# Editing a nanobody against a bacterial nucleotidyltransferase domain

The surface this nanobody covers is on a bacterial nucleotidyltransferase domain protein. It combines one face of a helix near the N-terminus with the end of a helix and a strand near the C-terminus. Every structure and binding outcome here comes from prediction, with nothing measured.

Target: MPIAKDKKDYVNKIMDEIVGSMRRIFGDDLRQVILFGSYARGEEEVYSDMDVMVLVNLRDAELCKYNNVLAEVMTDISVKYGVLPAIIDKNYEQFYHWLPVLPFYRNVKNEGIEFYAS

Starting nanobody: QVQLVESGGGSVQAGGSLRLSCAASGSFDDIYAMGWFRQAPGKEREGVAALRKSNGYTYYANSVKGRFTVSLDNAKNTVYLQMNSLKPEDTALYYCAASADYGLRAREPEHYDYWGQGTQVTVSA

The two are predicted to dock like this:
């Protein structure tokens, strides 16, 4: 069943701001932003995490240097909108390489809603 | 309810350009994404380009990047596909599609709620 329009508009506004921040942080390395979990299913409750997968052209070993700036984005969104974003960054090629065998990645792909692709 | 009407298809020689238009009528405020799909004879329908209505962010298939541009005129509720440097392999029936569900969904035709009738593009060598 589709999510109600006013909630769709609210989530859409938050996701547009998250995508804007991810483009600023990762630039040309940004490949995909996917909303998944309860928000993607329309089943979120008060204090549900807003789960966001961010796929980038950076090796997983390089991603830890973005932890602080991603935490800042999550805090800013939380203060502004009263939601609990949980942003997970992963290497784009690794995500799709393991997709056929990892249930978590398949769940993100199957239920997720793509808000950015390049 | 949204109705989509494509125009601008036709025949052109390789290296040429065409501009497709897709005029939307009805409840356009309920639309979150617009996309262009194409289908050549004997092939599956494929996503070509898509655009988020709210922020204008776009997606392009690798086969058309740098040659095709999708854009939206909000005042006219019309999405365009500018196709430059056309190749014979771009020959297909081109469909405009719109989604009342949020997200981009650029390669997922099953998630688009509204479809145009299609407009033929033929590129000769």
């Amino acid at each position: 069943m589709p999510i109600a329009k006013d909630k769709k508009d609210y989530v859409n506004k938050i996701m547009d701001e998250i995508v804007g921040s991810m483009r600023r942080i990762f630039g040309d390395d940004l490949r995909q932003v996917i909303l998944f979990g309860s928000y993607a299913r329309g089943e979120e409750e008060v204090y549900s995490d807003m789960d966001v997968m961010v796929l980038v052209n950076l090796r997983d070993a390089e991603l830890c240097k973005y932890n602080n700036v991603l935490a800042e984005v999550m805090t800013d969104i939380s203060v502004k909108y009263g939601v609990l974003p949980a942003i997970i960054d992963k290497n784009y090629e690794q995500f799709y390489h393991w997709l056929p065998v990892l249930p978590f990645y398949r769940n993100v792909k199957n239920e997720g809603i793509e808000f950015y692709a390049s | 309810q949204v109705q989509l009407v494509e125009s601008g298809g036709g025949s052109v020689q390789a290296g040429g350009s065409l501009r497709l238009s897709c005029a939307a009528s009805g409840s356009f405020d309920d639309i979150y994404a617009m996309g262009w799909f194409r289908q050549a004879p004997g092939k599956e329908r494929e996503g070509v380009a898509a655009l988020r209505k709210s922020n204008g962010y776009t997606y392009y298939a690798n086969s058309v990047k740098g040659r095709f541009t999708v854009s939206l005129d909000n005042a006219k509720n019309t999405v365009y596909l500018q196709m430059n440097s056309l190749k014979p392999e771009d020959t297909a029936l081109y469909y405009c599609a719109a989604s009342a569900d949020y997200g981009l969904r650029a390669r997922e035709p099953e998630h688009y709620d509204y479809w145009g009738q299609g407009t033929q593009v033929t590129v000769s060598a």

The helical face runs from target K5 to R23, and the strand from target I113 to A117. Numbering is sequential along each chain, not by an antibody scheme. All changes are in the binder, and each round is compared with the template, the best design so far. The starting nanobody has no reliably modelled position on the target.

## Round 1: R52L/T58V/D101E/G103Y

R52L/T58V in CDR2, together with D101E/G103Y in CDR3, is predicted to be deleterious. The changes make CDR2 greasier, lengthen an acid and replace a flexible glycine with a ring. Neither design docks convincingly, so no contact explains the result, and the template stays.

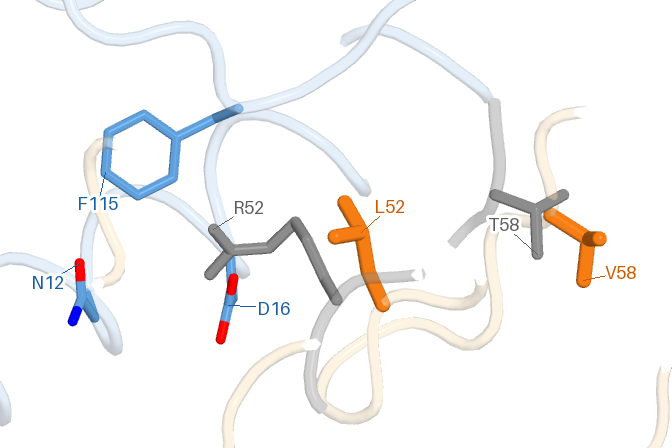
R52L/T58V near target N12, D16 and F115, with old side chains in gray, new ones in orange and target residues in blue. In every panel, a dashed line is a polar contact in that particular model; the description keeps to bonds found in a majority of the models.

## Round 2: Y57L/T58Y

With Y57L/T58Y, predicted affinity falls. The pair effectively moves a tyrosine one step along CDR2 and leaves leucine in its place. There is still no dependable complex to interpret, and both changes are dropped.

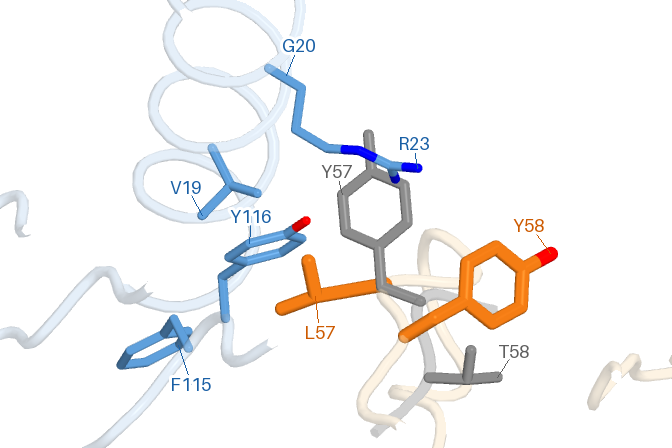
Y57L/T58Y with target V19, G20, R23, F115 and Y116.

## Round 3: L104R/R105N

L104R/R105N underperforms in silico. A positive charge moves one position earlier in CDR3, displacing a hydrophobic side chain. The binding mode remains unresolved, and the starting design is kept.

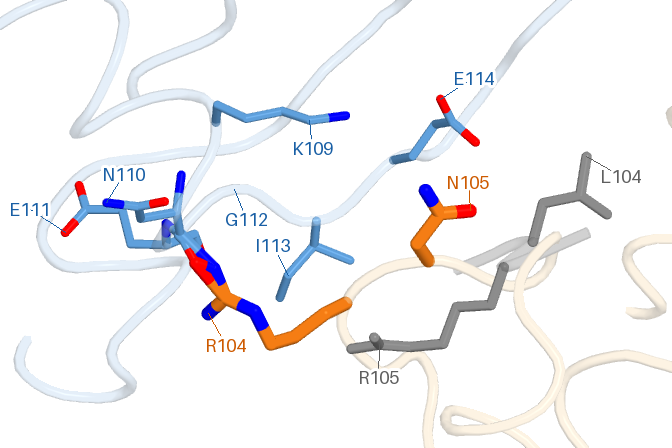
L104R/R105N with target K109 through E114, the old binder overlaid on the new pose.

## Round 4: Y102F/A106I

The predicted effect of Y102F/A106I is negative. Removing a hydroxyl and enlarging an alanine makes CDR3 more hydrophobic but yields no trustworthy interface. Neither change is retained.

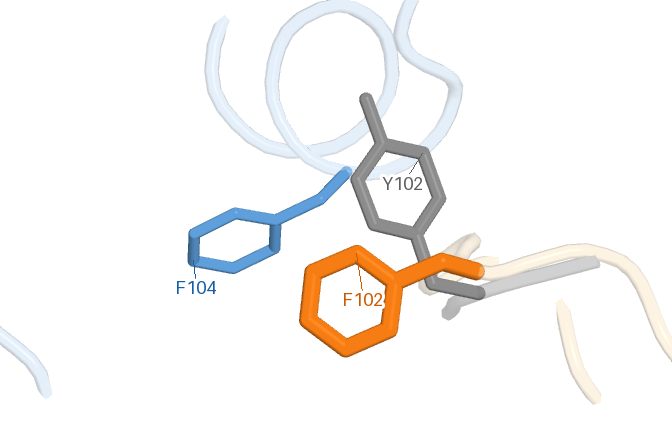
Y102F beside target F104, the old binder overlaid on the new pose.

## Round 5: T58I/Y59I

T58I/Y59I, which puts two branched hydrocarbons in CDR2, is inferior by the score and is discarded. Every replacement of binder T58 so far has lost ground, but always alongside other changes and without a settled pose, so the threonine cannot be called essential.

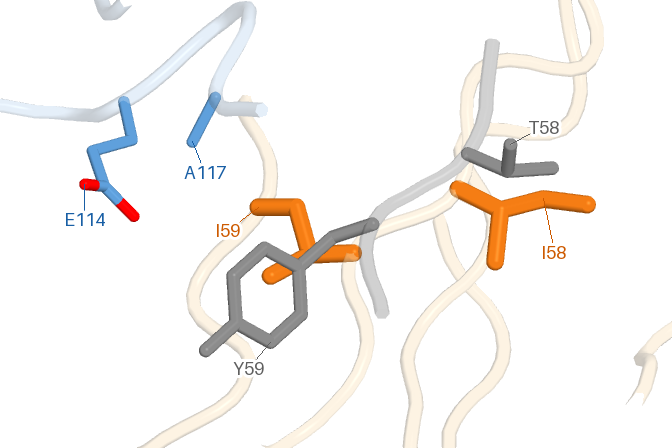
T58I/Y59I with target E114 and A117.

## Round 6: L104R

On its own, L104R underperforms in silico. This isolates the CDR3 arginine as unhelpful in the starting background, although the uncertain docking hides the reason. The template is unchanged.

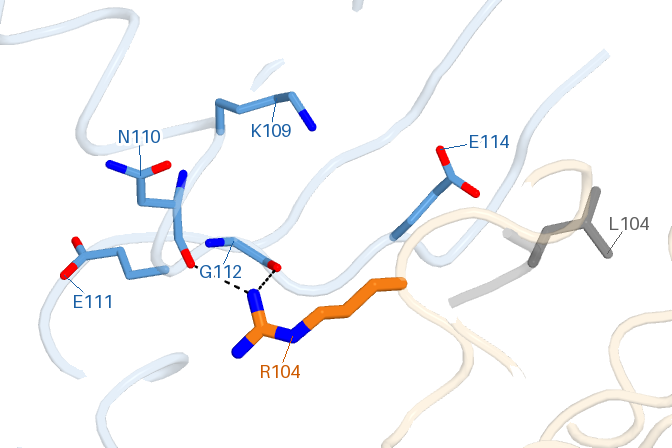
L104R with target K109, N110, E111, G112 and E114, the old binder overlaid on the new pose.

## Round 7: S54Y/G103M

Predicted affinity falls with S54Y/G103M. Small residues in CDR2 and CDR3 give way to bulky ones, yet the nanobody still finds no definite seat. The pair is set aside.

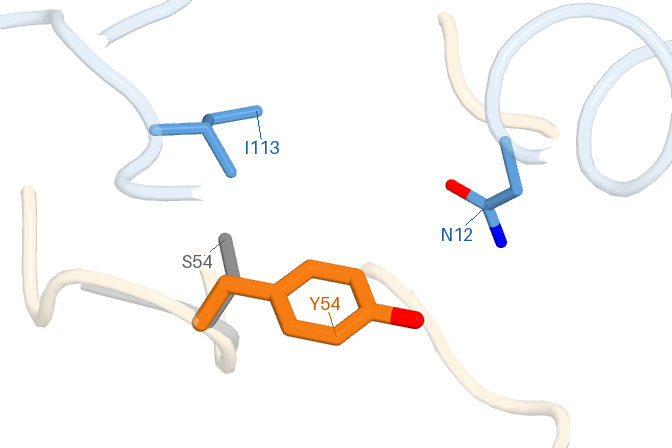
S54Y with target N12 and I113, the old binder overlaid on the new pose.

## Round 8: A100D

A100D is predicted to be beneficial and becomes the template. Where no contacts could be assigned before, there is now a credible complex, with the CDR3 aspartate just brushing target K8. An acid near a lysine is electrostatically reasonable, but so light a contact hardly explains the gain. An effect on loop shape is also possible.

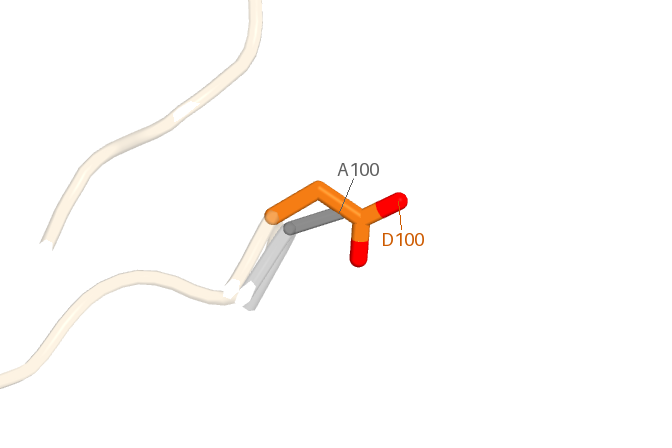
A100D, with no target residue close enough to be drawn.

## Round 9: Y102L/R105N

Y102L/R105N, both in CDR3, outperforms the template in silico and is carried forward. Binder Y102 lies against target I3, K8, V11, N12, L35, I113 and F115, and hydrogen bonds to the backbone of Y39. Leucine keeps a smaller footprint on K8, V11 and I113, a patch of hydrocarbon that includes the lysine's stem.

Binder R105 rests on target I113, whereas N105 hydrogen bonds to the backbone of target E114, including a main-chain pairing. Elsewhere, binder D30 gains a salt bridge to target K5, and the backbone of binder G103 bonds to target N12. The smaller side chains may let the loop sit closer, but neither can be credited alone.

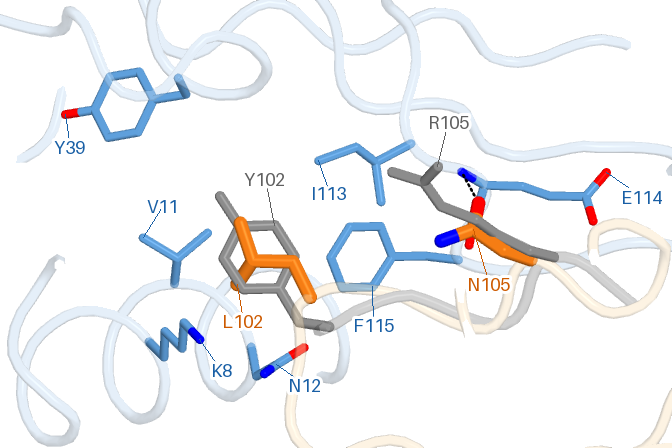
Y102L/R105N with target K8, V11, N12, Y39, I113, E114 and F115.

## Round 10: A33I/N55T/G56S/L104R

Predicted affinity rises with A33I/N55T/G56S/L104R, and all four enter the template. Position 33 in CDR1 has no persistent contact either way. In CDR2, N55 only grazes target D16, while T55 leans on both N12 and D16. S56 hydrogen bonds to D16 through backbone and side chain, where glycine had no lasting partner. A small hydroxyl suits such a carboxylate.

In CDR3, R104 lies against target E111, giving up leucine's contact with target F115 and its main-chain bond to E114. The nanobody also repositions. Binder R52 bonds to the backbone of target E114, and binder Y57 to that residue as well. Binder Y32 trades its bond to the target D9 backbone for one to the K5 backbone and leaves N12, while the D30 salt bridge disappears.

L104R lost in round 6, so either its effect depends on context or its companions outweigh it.

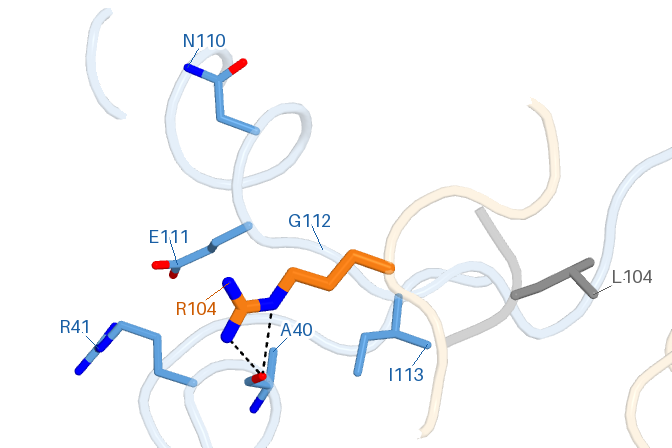
L104R with target A40, R41 and N110 through I113, the old binder overlaid on the new pose.

## Round 11: S54G/Y57R/D100L/L102P

S54G/Y57R/D100L/L102P is predicted to be strongly deleterious. The complex loses its defined pose, and the template stands. Binder S54 only skims target D16, but the other three have clearer roles. Y57 covers target E114, F115 and Y116, the D100 backbone bonds to target K8, and L102 occupies the hydrophobic patch. Losing the ring, removing the acid or constraining CDR3 with proline could each be responsible.

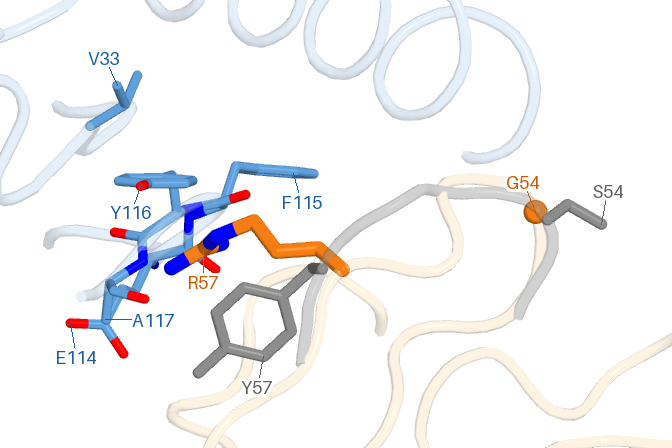
S54G/Y57R with target V33 and E114 through A117, the variant overlaid on the earlier design's pose.

## Round 12: K53L

K53L is far inferior by the score and is rejected. This CDR2 lysine makes only glancing contact with target N12, yet with leucine the docking becomes unreliable. The contacts do not explain so large an effect, though the lysine's charge or influence on the loop may matter.

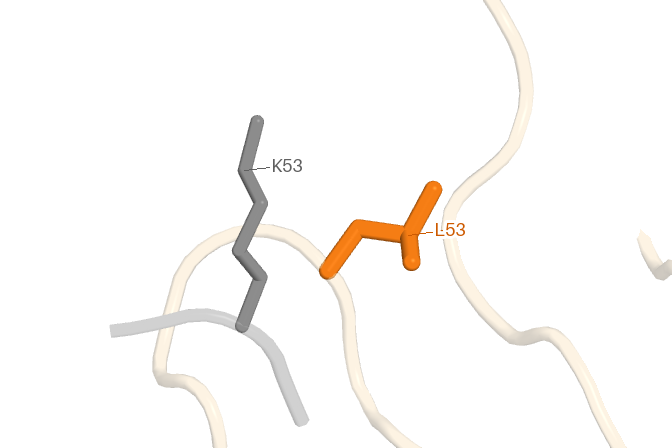
K53L, with no target residue near enough to show.

## Round 13: S54G/H111E

The predicted effect of S54G/H111E is positive, and the pair is adopted. Position 54 in CDR2 grazes target D16 before and after, and binder position 111 in CDR3 has no consistent partner. Any benefit is presumably indirect, perhaps through flexibility or charge. The result suggests that S54G was not the main problem in round 11.

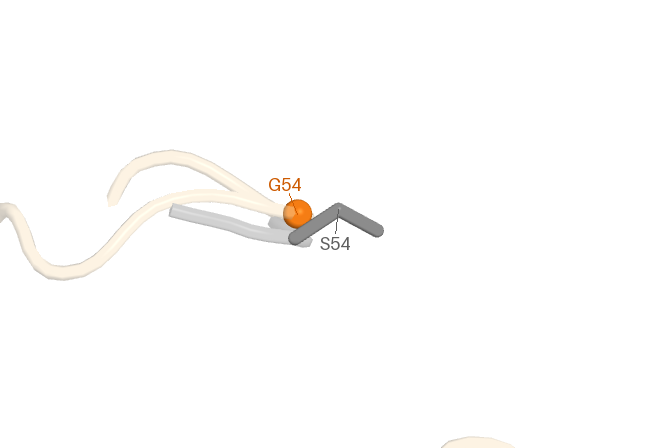
S54G, with no target residue close enough to appear.

## Round 14: A106I/D113Q

A106I/D113Q is superior by the score and becomes the template. Neither CDR3 position holds a stable target contact before or after. Nearby, however, binder L102 gains contact with target I113, and binder R104 pairs its backbone with that of target E114. Binder Y57 stops resting against E114 but keeps its hydrogen bond. The pair may adjust how CDR3 meets the strand, though their shares cannot be separated.

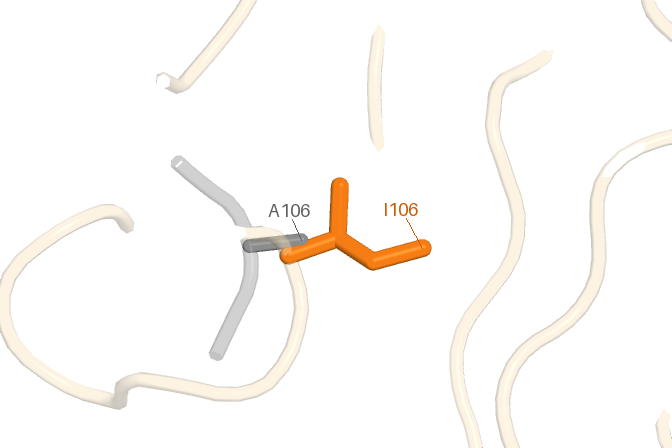
A106I, with no target residue within drawing range.

## Round 15: L102D

Predicted affinity falls sharply with L102D, so leucine stays. Binder L102 touches target K8, V11, N12 and I113, while aspartate keeps only K8 and I113. Binder Y32 also loses its hydrogen bonds to target K5 and D9 and its packing against D9, which the return of binder Y57 to target E114 does not offset. The likely cost is putting a short, charged side chain against nonpolar surface, even with a lysine nearby.

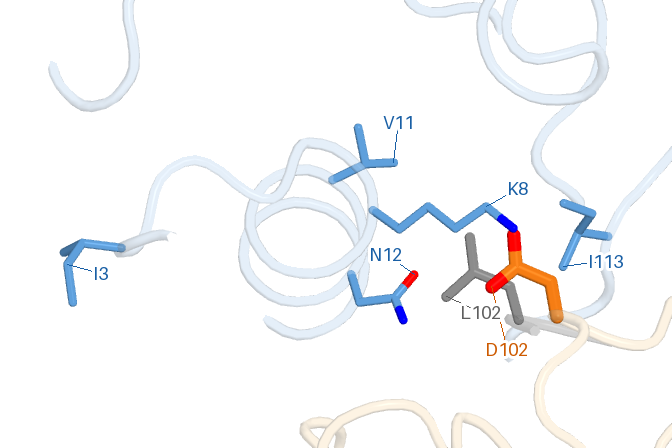
L102D with target I3, K8, V11, N12 and I113.

## Round 16: R52H/L102E

R52H/L102E underperforms badly in silico, leaves no credible pose and is not kept. In the template, CDR2's R52 bonds to the backbone of target E114 and lies against F115, a reach that histidine may lack. Glutamate again brings charge to the patch under L102. This fits round 15, but either change could contribute.

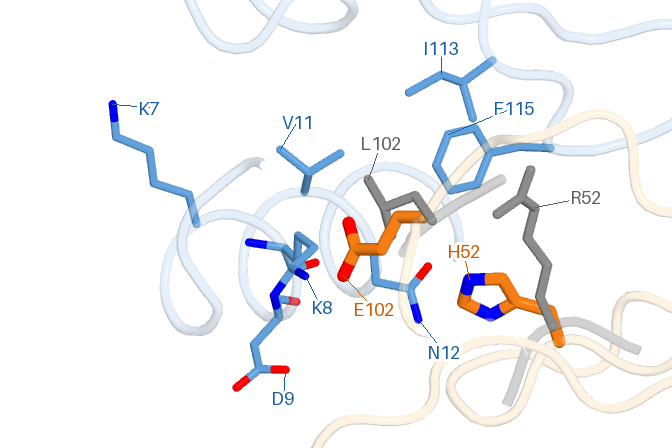
R52H/L102E with target K7, K8, D9, V11, N12, I113 and F115, the variant overlaid on the earlier design's pose.

## The resulting design

The best design is the round 14 template, carrying A33I/S54G/N55T/G56S/A100D/Y102L/L104R/R105N/A106I/H111E/D113Q. It is predicted to bind far better than the start, with a confidently modelled interface.

Final nanobody: QVQLVESGGGSVQAGGSLRLSCAASGSFDDIYIMGWFRQAPGKEREGVAALRKGTSYTYYANSVKGRFTVSLDNAKNTVYLQMNSLKPEDTALYYCAASDDLGRNIREPEEYQYWGQGTQVTVSA

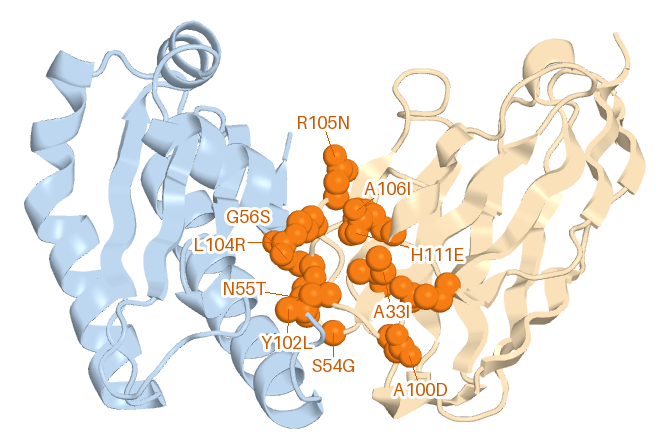
The whole final complex, with the target in pale blue, the binder in pale orange and side chains that differ from the start as orange spheres.

## What this target wants from a binder

The predictions favor a binder that spans helix and strand, with a compact hydrophobic side chain such as L102 on target K8, V11, N12 and I113.

Along the helix, they favor mostly polar partners. Binder D30 meets target K5, and the Y32 ring lies against K8 and D9, with hydrogen bonds to K5 and D9. The backbones of binder D100 and K53 bond to target K8 and N12 respectively, and the small hydroxyl residues T55 and S56 meet target D16.

Along the strand, the modelled interface uses an aromatic ring and arginines. Binder Y57 covers target F115, Y116 and A117. Target E114 is the hub, hydrogen bonding with binder R52, Y57 and the R104 backbone, and forming a salt bridge with binder R107. Binder R104 also reaches target E111.

Single changes support aspartate at binder position 100 and argue against aspartate at 102 or leucine at 53. Replacing R52 or Y57, or putting proline or glutamate at 102, also looks risky, though those were tried only in combination. The predictions favor checking even lightly contacting loop residues, and retesting early losers once a binding mode is established.